# A nanobody on the MqsA antitoxin: replacements and what they do

## What does the binder cover?

The binder covers a surface where strands meet helices: a nonpolar patch with charged residues around it. The target is the type II toxin-antitoxin system MqsA family antitoxin from a Deltaproteobacteria bacterium, and the binder is a nanobody. Everything said here about structure or ranking is a model's prediction; none of it has been measured at the bench.

Target sequence: MKTCPTCGKGTLTRKTQRQQFRYQGKSLRYAQPGWWCAVCREGVLETGDMEETERLLYDFRATVDGYLTRAEMRRIRKKLGLTQAQAGALFGGGHNAFSRYESGAARPPKSTDALLRLLDTHPALLHEIPHGKAA

Starting design: EVQLVESGGGLVQTGGSLRLSCTASGSISDFDFMGWYRQVPGTQYELVAGIYSGGSKNYEDSVKGRFTISRDNAKNTLYLQMNSLKPEDTGMYYCAGIDRETLEESWGQGTQVTVSS

This is the structural model for those sequences.
Amino acid sequence: MKTCPTCGKGTLTRKTQRQQFRYQGKSLRYAQPGWWCAVCREGVLETGDMEETERLLYDFRATVDGYLTRAEMRRIRKKLGLTQAQAGALFGGGHNAFSRYESGAARPPKSTDALLRLLDTHPALLHEIPHGKAA
Amino acid sequence: EVQLVESGGGLVQTGGSLRLSCTASGSISDFDFMGWYRQVPGTQYELVAGIYSGGSKNYEDSVKGRFTISRDNAKNTLYLQMNSLKPEDTGMYYCAGIDRETLEESWGQGTQVTVSS
């Protein structure tokens, strides 16, 4: 039933607890739904509990590592007037690449990230990039 | 940078209802997470209800079935419907969110909710 498996002393209750995630000297506070022990404050997470917070933690690690967040990538792509498929054709990775980058299913190559940052500042340079034989 | 402004607090009798609103100066869709926190004097902030950009909603056990969080992107507003209020619900309620681009946390100024016996 609900005895805490970590400490054996508390009862797990269903709630959302503020957590701190540390990564390379930076930290993010976030809200984590789950089963939480009032005594030791350890938690047990169900599959659905992690879905939203994993995306948030993905963005945090990306920011600390010098990569764009999912939302920044989407904003820059739209600023350039590109669909996800067009961006994949232009920057490489195929028609599904930007869908995966913007959902957090894959991290873009560093070169793609750097190019997007440059184009965010200098969008006219988009016309300097050779277009492949994309459809 | 984004400002959050709460409203709808006030004095209400036990069993009454209040609806809190939180309006963002930018777009509420810019937040990956938004939530309502409350603080009873002398205590830490506790998350009362939260909503992620994907639509997942989370509630503190003591408010489940009585409080409902929702958002209306067209009106750029986060809501907290509070029903069957108890004196234990008394506190300062804050709207807060995590920006999906910068990951910075923004907090409103708070709105007082007081539930009398």
């Amino acid at each position: 039933m609900k005895t805490c498996p970590t400490c054996g002393k508390g009862t797990l209750t269903r709630k959302t607890q503020r957590q701190q995630f540390r990564y390379q000297g930076k930290s993010l506070r976030y809200a984590q739904p789950g089963w939480w022990c009032a005594v030791c404050r350890e938690g047990v997470l169900e599959t659905g509990d992690m879905e939203e917070t994993e995306r948030l933690l993905y963005d945090f690690r990306a920011t600390v590592d010098g990569y764009l967040t999912r939302a920044e990538m989407r904003r820059i792509r739209k600023k350039l007037g590109l669909t996800q498929a067009q961006a994949g054709a232009l920057f490489g990775g195929g028609h599904n690449a930007f869908s995966r980058y913007e959902s957090g299913a894959a991290r873009p190559p560093k070169s793609t990230d750097a190019l997007l940052r440059l184009l965010d500042t200098h969008p006219a340079l988009l016309h300097e990039i050779p277009h492949g034989k994309a459809a | 940078e984004v400002q959050l402004v709460e409203s709808g607090g006030g004095l209400v009798q036990t069993g009454g209802s209040l609806r809190l609103s939180c309006t963002a100066s930018g777009s509420i869709s810019d937040f990956d997470f938004m939530g309502w926190y409350r603080q009873v004097p002398g205590t830490q902030y506790e998350l009362v209800a939260g909503i992620y950009s994907g639509g997942s909603k989370n509630y503190e056990d003591s408010v489940k079935g009585r409080f409902t969080i929702s958002r209306d992107n067209a009106k750029n507003t986060l809501y907290l419907q509070m029903n069957s209020l108890k004196p234990e619900d008394t506190g300062m309620y804050y709207c807060a969110g995590i920006d999906r681009e910068t990951l910075e946390e923004s907090w409103g100024q708070g709105t007082q909710v007081t539930v009398s016996s």

Residues are numbered sequentially along each chain. In the starting design, the binder's F33, in CDR1, lies against the target's A31. In CDR2, Y52 hydrogen-bonds to the backbone of the target's A31 and touches E52 and T53, while N58 meets P33. In CDR3, I98 reaches the target's L56, L103 sits on D59 and F60, and E105 forms a salt bridge with R18. From the framework, Y37 touches the target's R18 and L47 touches T16. This design is the first parent.

## Y52R, G55R and L103Y

What happens when two arginines enter CDR2 and a tyrosine enters CDR3? In the parent, Y52 holds the target's A31, E52 and T53, L103 covers D59 and F60, and G55 makes no lasting contact.

The design ranks worse, so the parent stays. The model settles on no reliable placement, leaving no new contacts to read. With three replacements made together, the cause can't be assigned to any one of them.

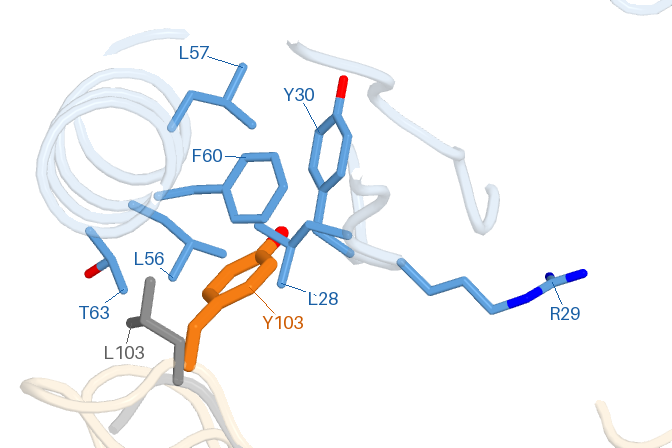
L103Y near the target's L28, L56 and F60, with the variant laid onto the earlier pose; the old side chain is gray, the new one orange and the target's residues blue. Dashes in these pictures mark polar contacts in a single prediction; a bond that most other predictions lack is treated as absent in the text.

## G55A, Y59R and E101F

Can CDR3 do without its acid at position 101? The binder's E101 touches the target's A71 and E72, pairing with R75 but also sitting near the like charge of E72. G55 and Y59, both in CDR2, have no lasting contact.

Predicted binding is reduced, and the parent is kept. Again there is no trustworthy pose. E101F gives up the charge that paired with R75, which may contribute, but the other two replacements could matter as much.

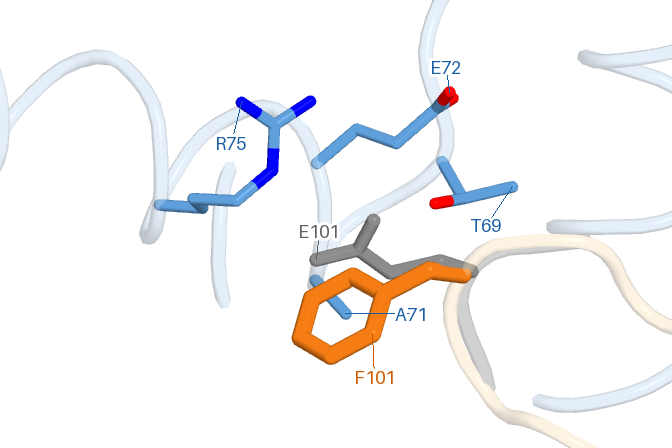
E101F beside the target's A71, E72 and R75, with the variant laid onto the earlier pose.

## L103F

What does a larger, aromatic side chain do at position 103? The parent's L103 touches the target's D59 and F60.

This design ranks better and becomes the parent. F103 now reaches the target's L28, L56, D59, F60, T63 and T69. The binder's D32 also gains contact with L56, while R100 loses A71. The likely reason is size: phenylalanine covers more of this largely nonpolar patch than leucine does.

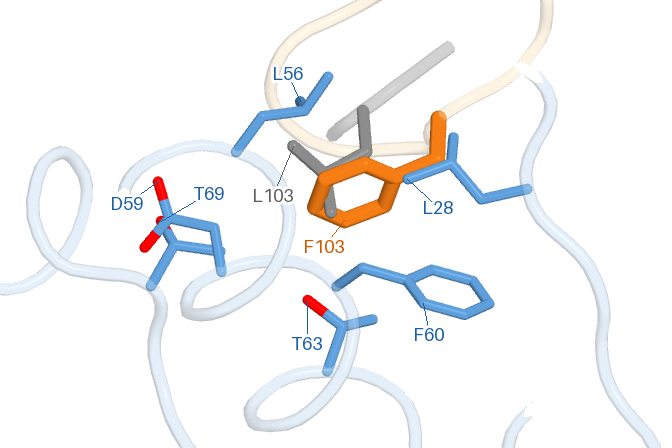
L103F among the target's L28, L56, D59, F60, T63 and T69.

## G54S and E101K

What if CDR2 gains a hydroxyl while the charge at position 101 is reversed? G54 only grazes the target's E52, and E101 sits against E72, acid beside acid.

Predicted binding is improved, and both replacements are carried forward. S54 hydrogen-bonds to the target's E52, and K101 lightly meets T63 and E72. Elsewhere, N58 gains a hydrogen bond to T16 and I98 reaches L28, though Y52 loses its contacts with A31 and T53. Relief of the like charges near E72 probably helps, but the new hydrogen bond arrives at the same time.

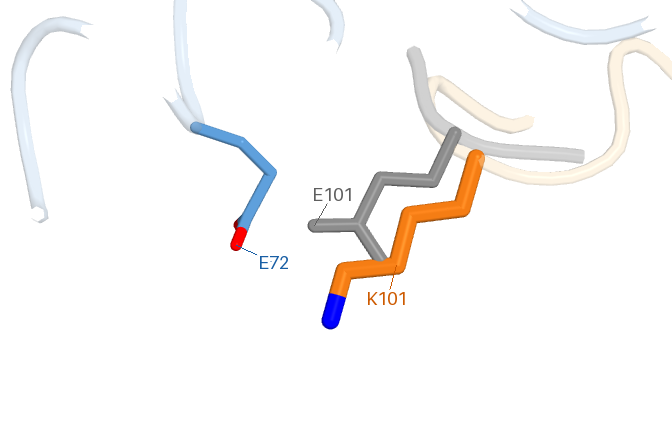
E101K beside the target's E72.

## F33W

Does a bigger aromatic ring help in CDR1? The parent's F33 rests on the target's A31.

Predicted binding is essentially unchanged, and the parent keeps F33. W33 touches the same A31 and nothing more, so the extra size seems to find no additional partner.

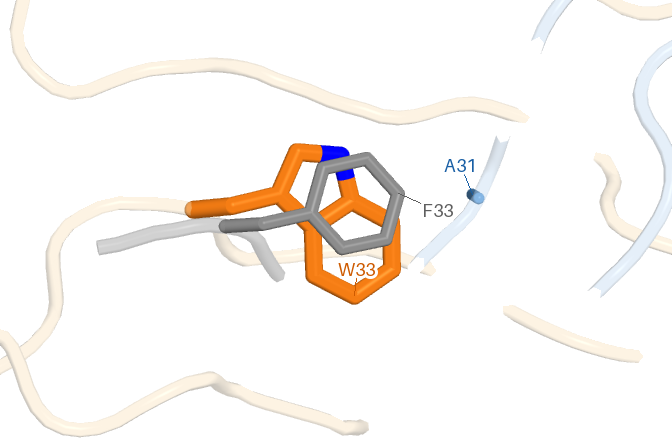
F33W against the target's A31.

## K101V and F103I

Can CDR3 take two branched, nonpolar side chains? K101 makes light contact with the target's T63 and E72, while F103 covers L28, L56, D59, F60 and T63.

The design ranks worse and is set aside. I103 keeps all of F103's contacts and adds T69, and R100's backbone gains a hydrogen bond to T69. V101 lies against E72, and I98 loses L28 and Y30. A nonpolar valine beside a charged glutamate is a plausible weakness, but the pair of replacements can't be separated here.

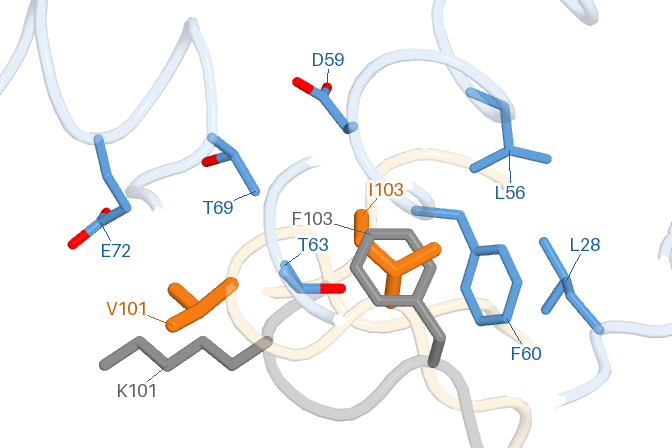
K101V and F103I near the target's L28, L56, F60, T69 and E72.

## R100S and F103N

How does CDR3 fare with two small polar residues? R100 has only slight contact with the target's T69 and A71; F103 fills the patch formed by L28, L56, D59, F60 and T63.

This one ranks far worse, and the parent remains. S100 has no lasting contact, and N103 retains only L28. I98 also loses L28, though Y52 regains its hydrogen bond to the backbone of A31. Asparagine's polar side chain is probably a poor match for the nonpolar part of the patch.

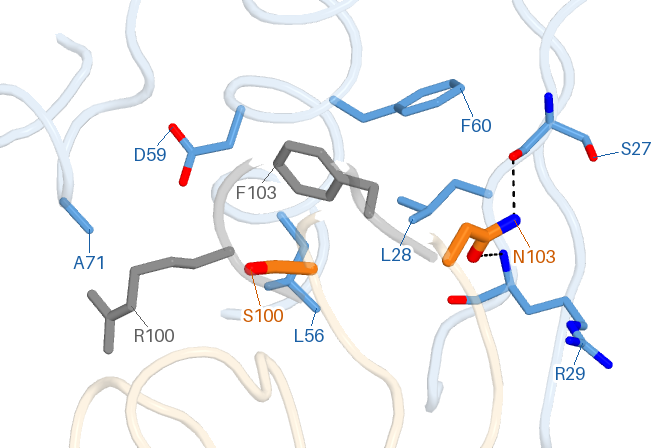
R100S and F103N near the target's L28, L56, D59, F60 and A71.

## F103I and E105Q

What if isoleucine at 103 comes with a neutral residue at 105? F103 holds the target's L28, L56, D59, F60 and T63, and E105 forms a salt bridge with R18.

Predicted binding is far reduced, so neither replacement is kept. The binder moves to a different pose: I103 touches the target's Q86, while Q105 meets L126 and H127 and hydrogen-bonds with the P123–H127 stretch. Glutamine can't provide the negative charge that paired with R18, which may help explain the shift, though F103I changes too.

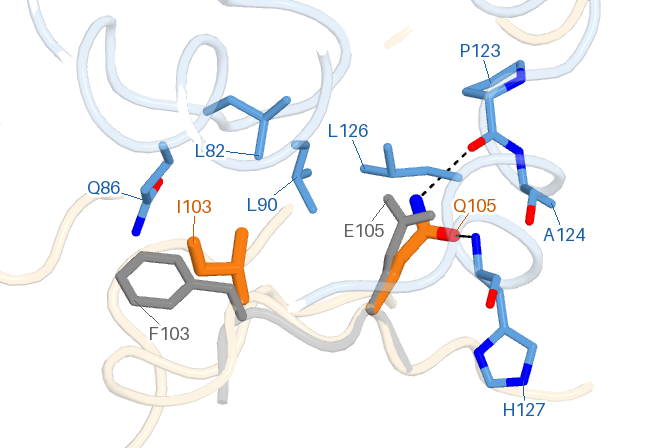
F103I and E105Q near the target's Q86, P123, L126 and H127, with the old binder laid onto the new pose.

## S56V, F103G and E105T

Can the interface lose side chains at several points at once? S56 touches the target's E52, F103 covers the patch around L56 and F60, and E105 pairs with R18.

The design ranks far worse, and the parent stands. No dependable pose emerges. Glycine has no side chain to cover the patch and threonine has no charge for R18, so both losses are reasonable suspects, but they can't be told apart.

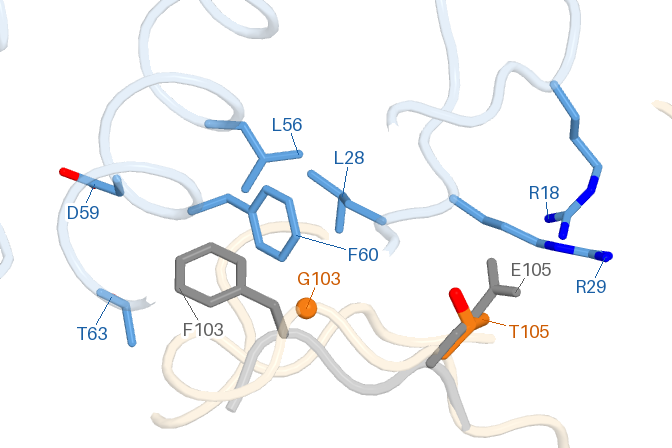
F103G and E105T near the target's R18, L28, L56, D59 and F60, with the variant laid onto the earlier pose.

## S54L and F103S

What if the polar and nonpolar residues trade character? S54 hydrogen-bonds to the target's E52, and F103 sits on L28, L56, D59, F60 and T63.

Predicted binding falls by a large margin, and the parent is unchanged. The model offers no reliable pose. Leucine can't form the side-chain hydrogen bond to E52, and serine is small and polar for the patch; either or both may be responsible.

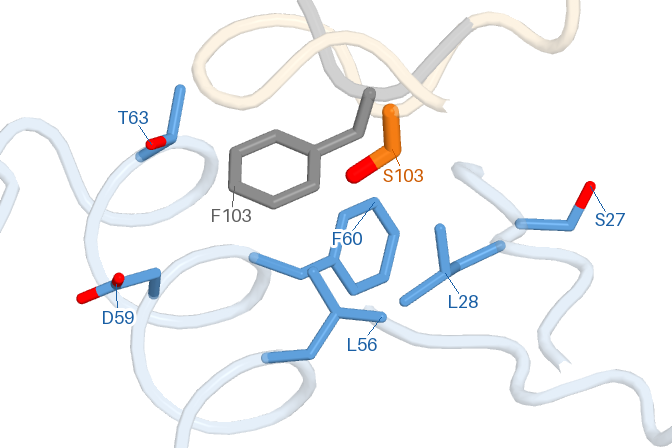
F103S near the target's L28, L56, D59, F60 and T63, with the variant laid onto the earlier pose.

## S54D and F103L

Is an acid acceptable at position 54 when leucine is at 103? The parent's S54 hydrogen-bonds to the target's E52, and F103 fills the patch from L28 to T63.

The design ranks far worse and goes no further. Its placement is unreliable, so there are no contacts to compare. D54 would bring a negative charge towards the negative E52, a likely penalty, while F103L also gives up size.

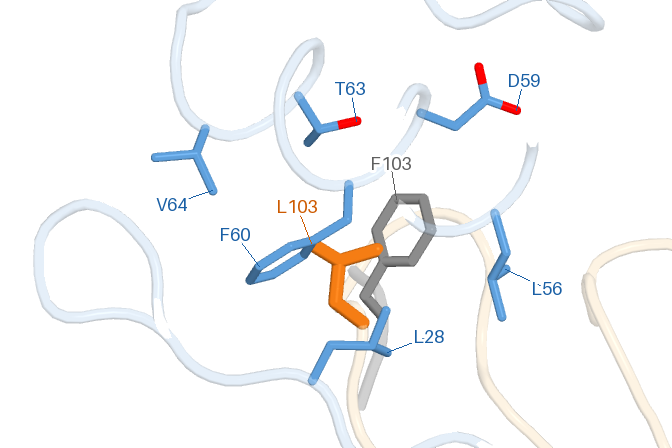
F103L near the target's L28, L56, D59, F60 and T63, with the variant laid onto the earlier pose.

## D32A, N58L and R100S

What follows from removing two charges and adding a leucine? D32, in CDR1, touches the target's L56 and pairs with R70 but lies near the like-charged D59. N58 hydrogen-bonds to T16, and R100 lightly touches T69 and A71.

This design ranks better, and all three replacements enter the new parent. A32 just meets the target's L56, L58 lies against P33, and S100 keeps a light touch on T69. I98 loses Y30. Leucine's nonpolar side chain suits proline, which may help, but the gain belongs to the set.

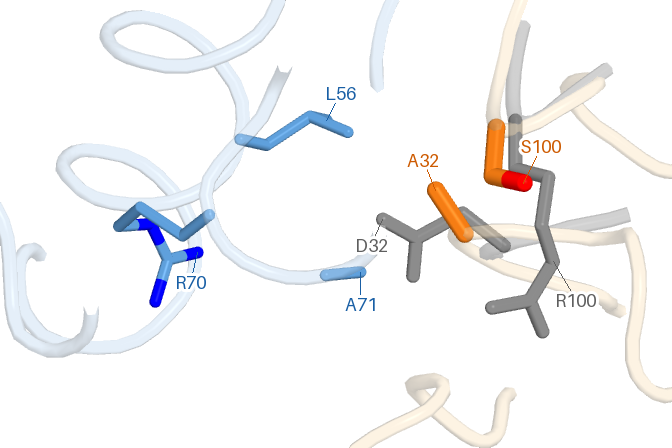
D32A and R100S near the target's L56, R70 and A71.

## Y52Q

Does position 52 need its aromatic ring? In the parent, Y52 touches the target's E52.

Predicted binding is reduced, and Y52 stays. Q52 still touches the target's E52, I98 regains Y30, and S56 loses E52. As the only replacement, Y52Q accounts for the drop; losing the aromatic ring is the likely reason, though the contacts explain it only partly.

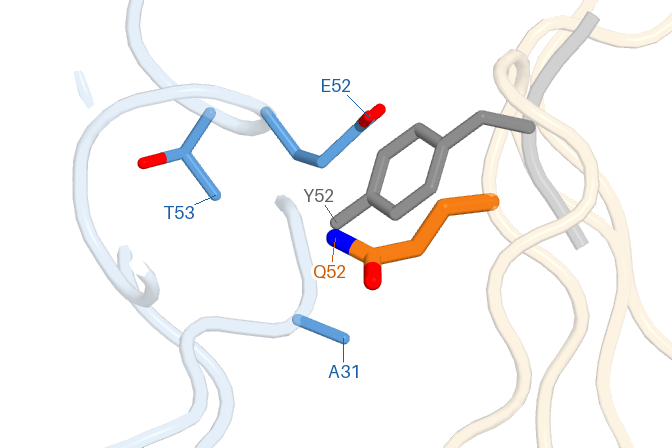
Y52Q near the target's A31, E52 and T53.

## Y52E and F103L

And if position 52 becomes acidic while 103 becomes leucine? Y52 touches the target's E52, and F103 covers L28, L56, D59, F60, T63 and T69.

The design ranks far worse, leaving the parent in place. No credible pose is found. Glutamate at 52 would set like charges near each other, a probable cost, but F103L may share the blame.

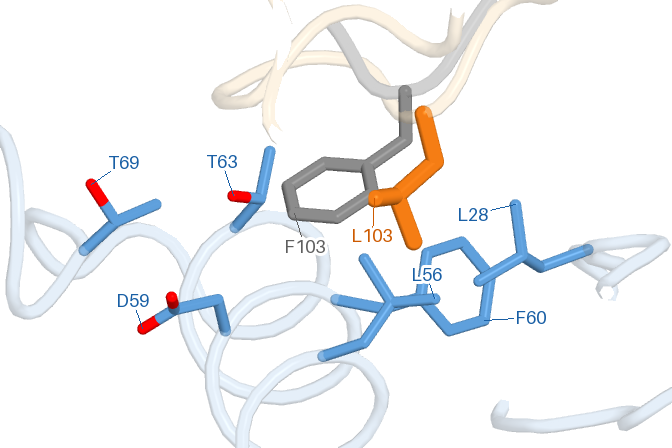
F103L near the target's L28, L56, D59, F60, T63 and T69, with the variant laid onto the earlier pose.

## S54G and K101R

Can CDR2 lose its hydroxyl if CDR3 keeps a positive charge? S54 hydrogen-bonds to the target's E52, and K101 lies against E72.

The ranking is about the same, and the parent is retained. G54 has no lasting contact, while R101 lightly meets T63 and E72. Arginine preserves lysine's charge, which fits the small effect; the lost hydrogen bond shows no clear net cost in this pair.

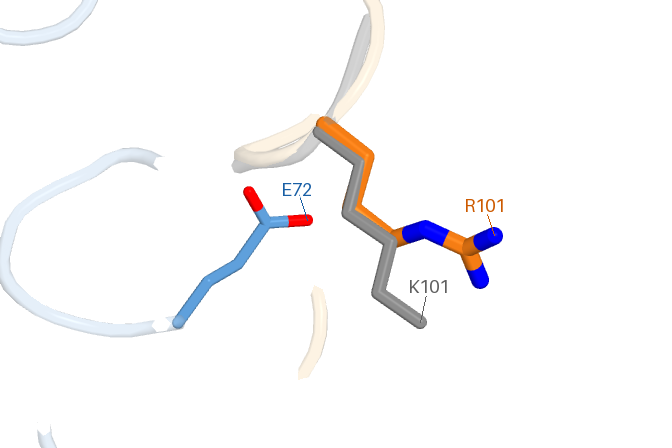
K101R beside the target's E72.

## S54T and F103I

What do two branched side chains do, one polar and one nonpolar? S54 hydrogen-bonds to the target's E52, and F103 spans L28, L56, D59, F60, T63 and T69.

The design ranks better and becomes the parent. T54 keeps the hydrogen bond and also rests on E52. I103 holds every F103 contact except T63. I98 exchanges L28 for L56, S100's backbone hydrogen-bonds to T69, and E60 loses K15. Threonine keeps serine's hydroxyl and adds a methyl group, a plausible benefit, but the two replacements share the credit.

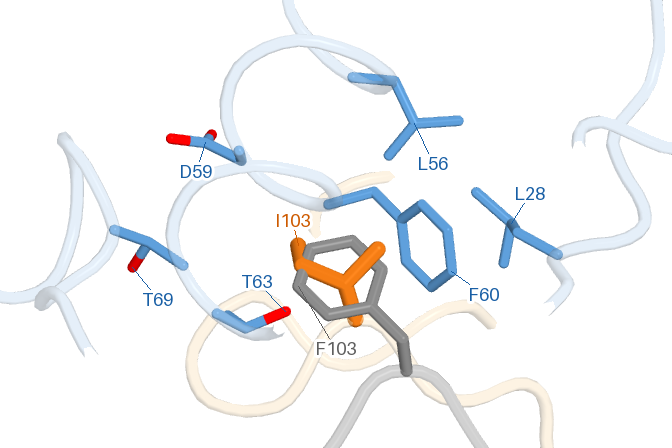
F103I among the target's L28, L56, D59, F60, T63 and T69.

## K101S

Is the positive charge at 101 needed? K101 lies against the target's E72.

Predicted binding is unchanged to within a small margin, and K101 stays. S101 touches the same E72. A small, neutral, polar residue seems acceptable here, perhaps because it also avoids placing like charges together.

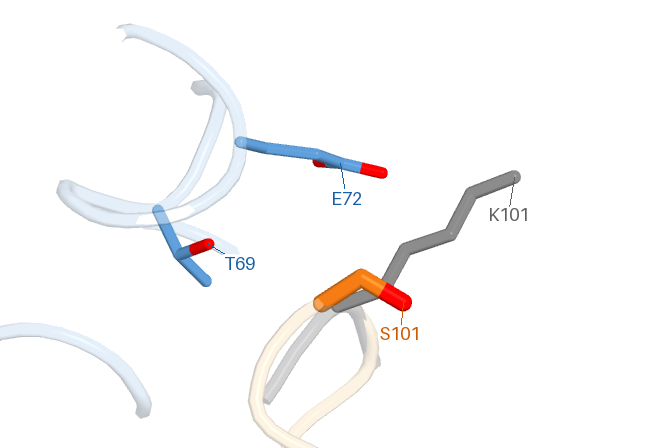
K101S near the target's T69 and E72.

## Which design finishes best?

The best is the parent formed by S54T and F103I, which ranks far better than the starting design. It carries D32A, G54T, N58L, R100S, E101K and L103I relative to the start, and its modelled interface is confident.

Final design: EVQLVESGGGLVQTGGSLRLSCTASGSISDFAFMGWYRQVPGTQYELVAGIYSTGSKLYEDSVKGRFTISRDNAKNTLYLQMNSLKPEDTGMYYCAGIDSKTIEESWGQGTQVTVSS

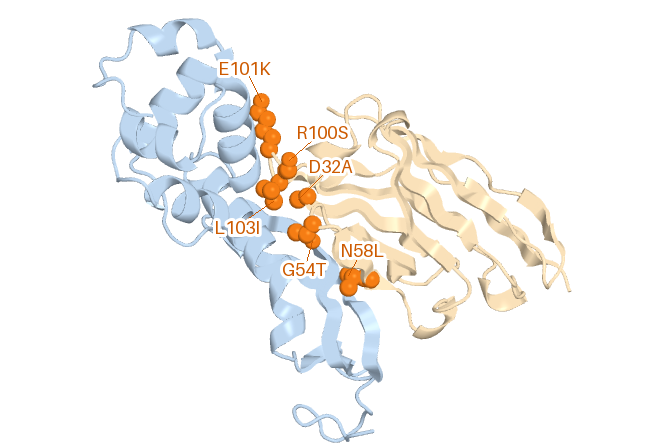
The whole final complex, with the target in pale blue, the binder in pale orange and the side chains that differ from the start as orange spheres.

## What does this target want from a binder?

The predictions favor a substantial nonpolar side chain at binder position 103, over the target's L28, L56 and F60. Phenylalanine improves on leucine by itself, and isoleucine serves in the best design, although it also appears in two poorer ones. Asparagine, serine, glycine and tyrosine appear only in poorer designs, always with other replacements.

At 52, tyrosine is favored; glutamine alone reduces predicted binding. At 33, phenylalanine and tryptophan do about equally well against A31. At 54, near the target's E52, serine or threonine fits, and glycine is tolerated alongside K101R. Acids at 52 or 54 are best avoided near E52, though both were tried only with F103L.

At 101, beside the target's E72, lysine and serine rank alike, and arginine does too when paired with S54G. Glutamate, phenylalanine and valine look less suitable, with the doubt that comes from combined replacements. Keeping E105 opposite the target's R18 is prudent, since both designs that lose it fall far, each with a change at 103. Leucine at 58, against P33, belongs to a favorable set, but its own share is unknown.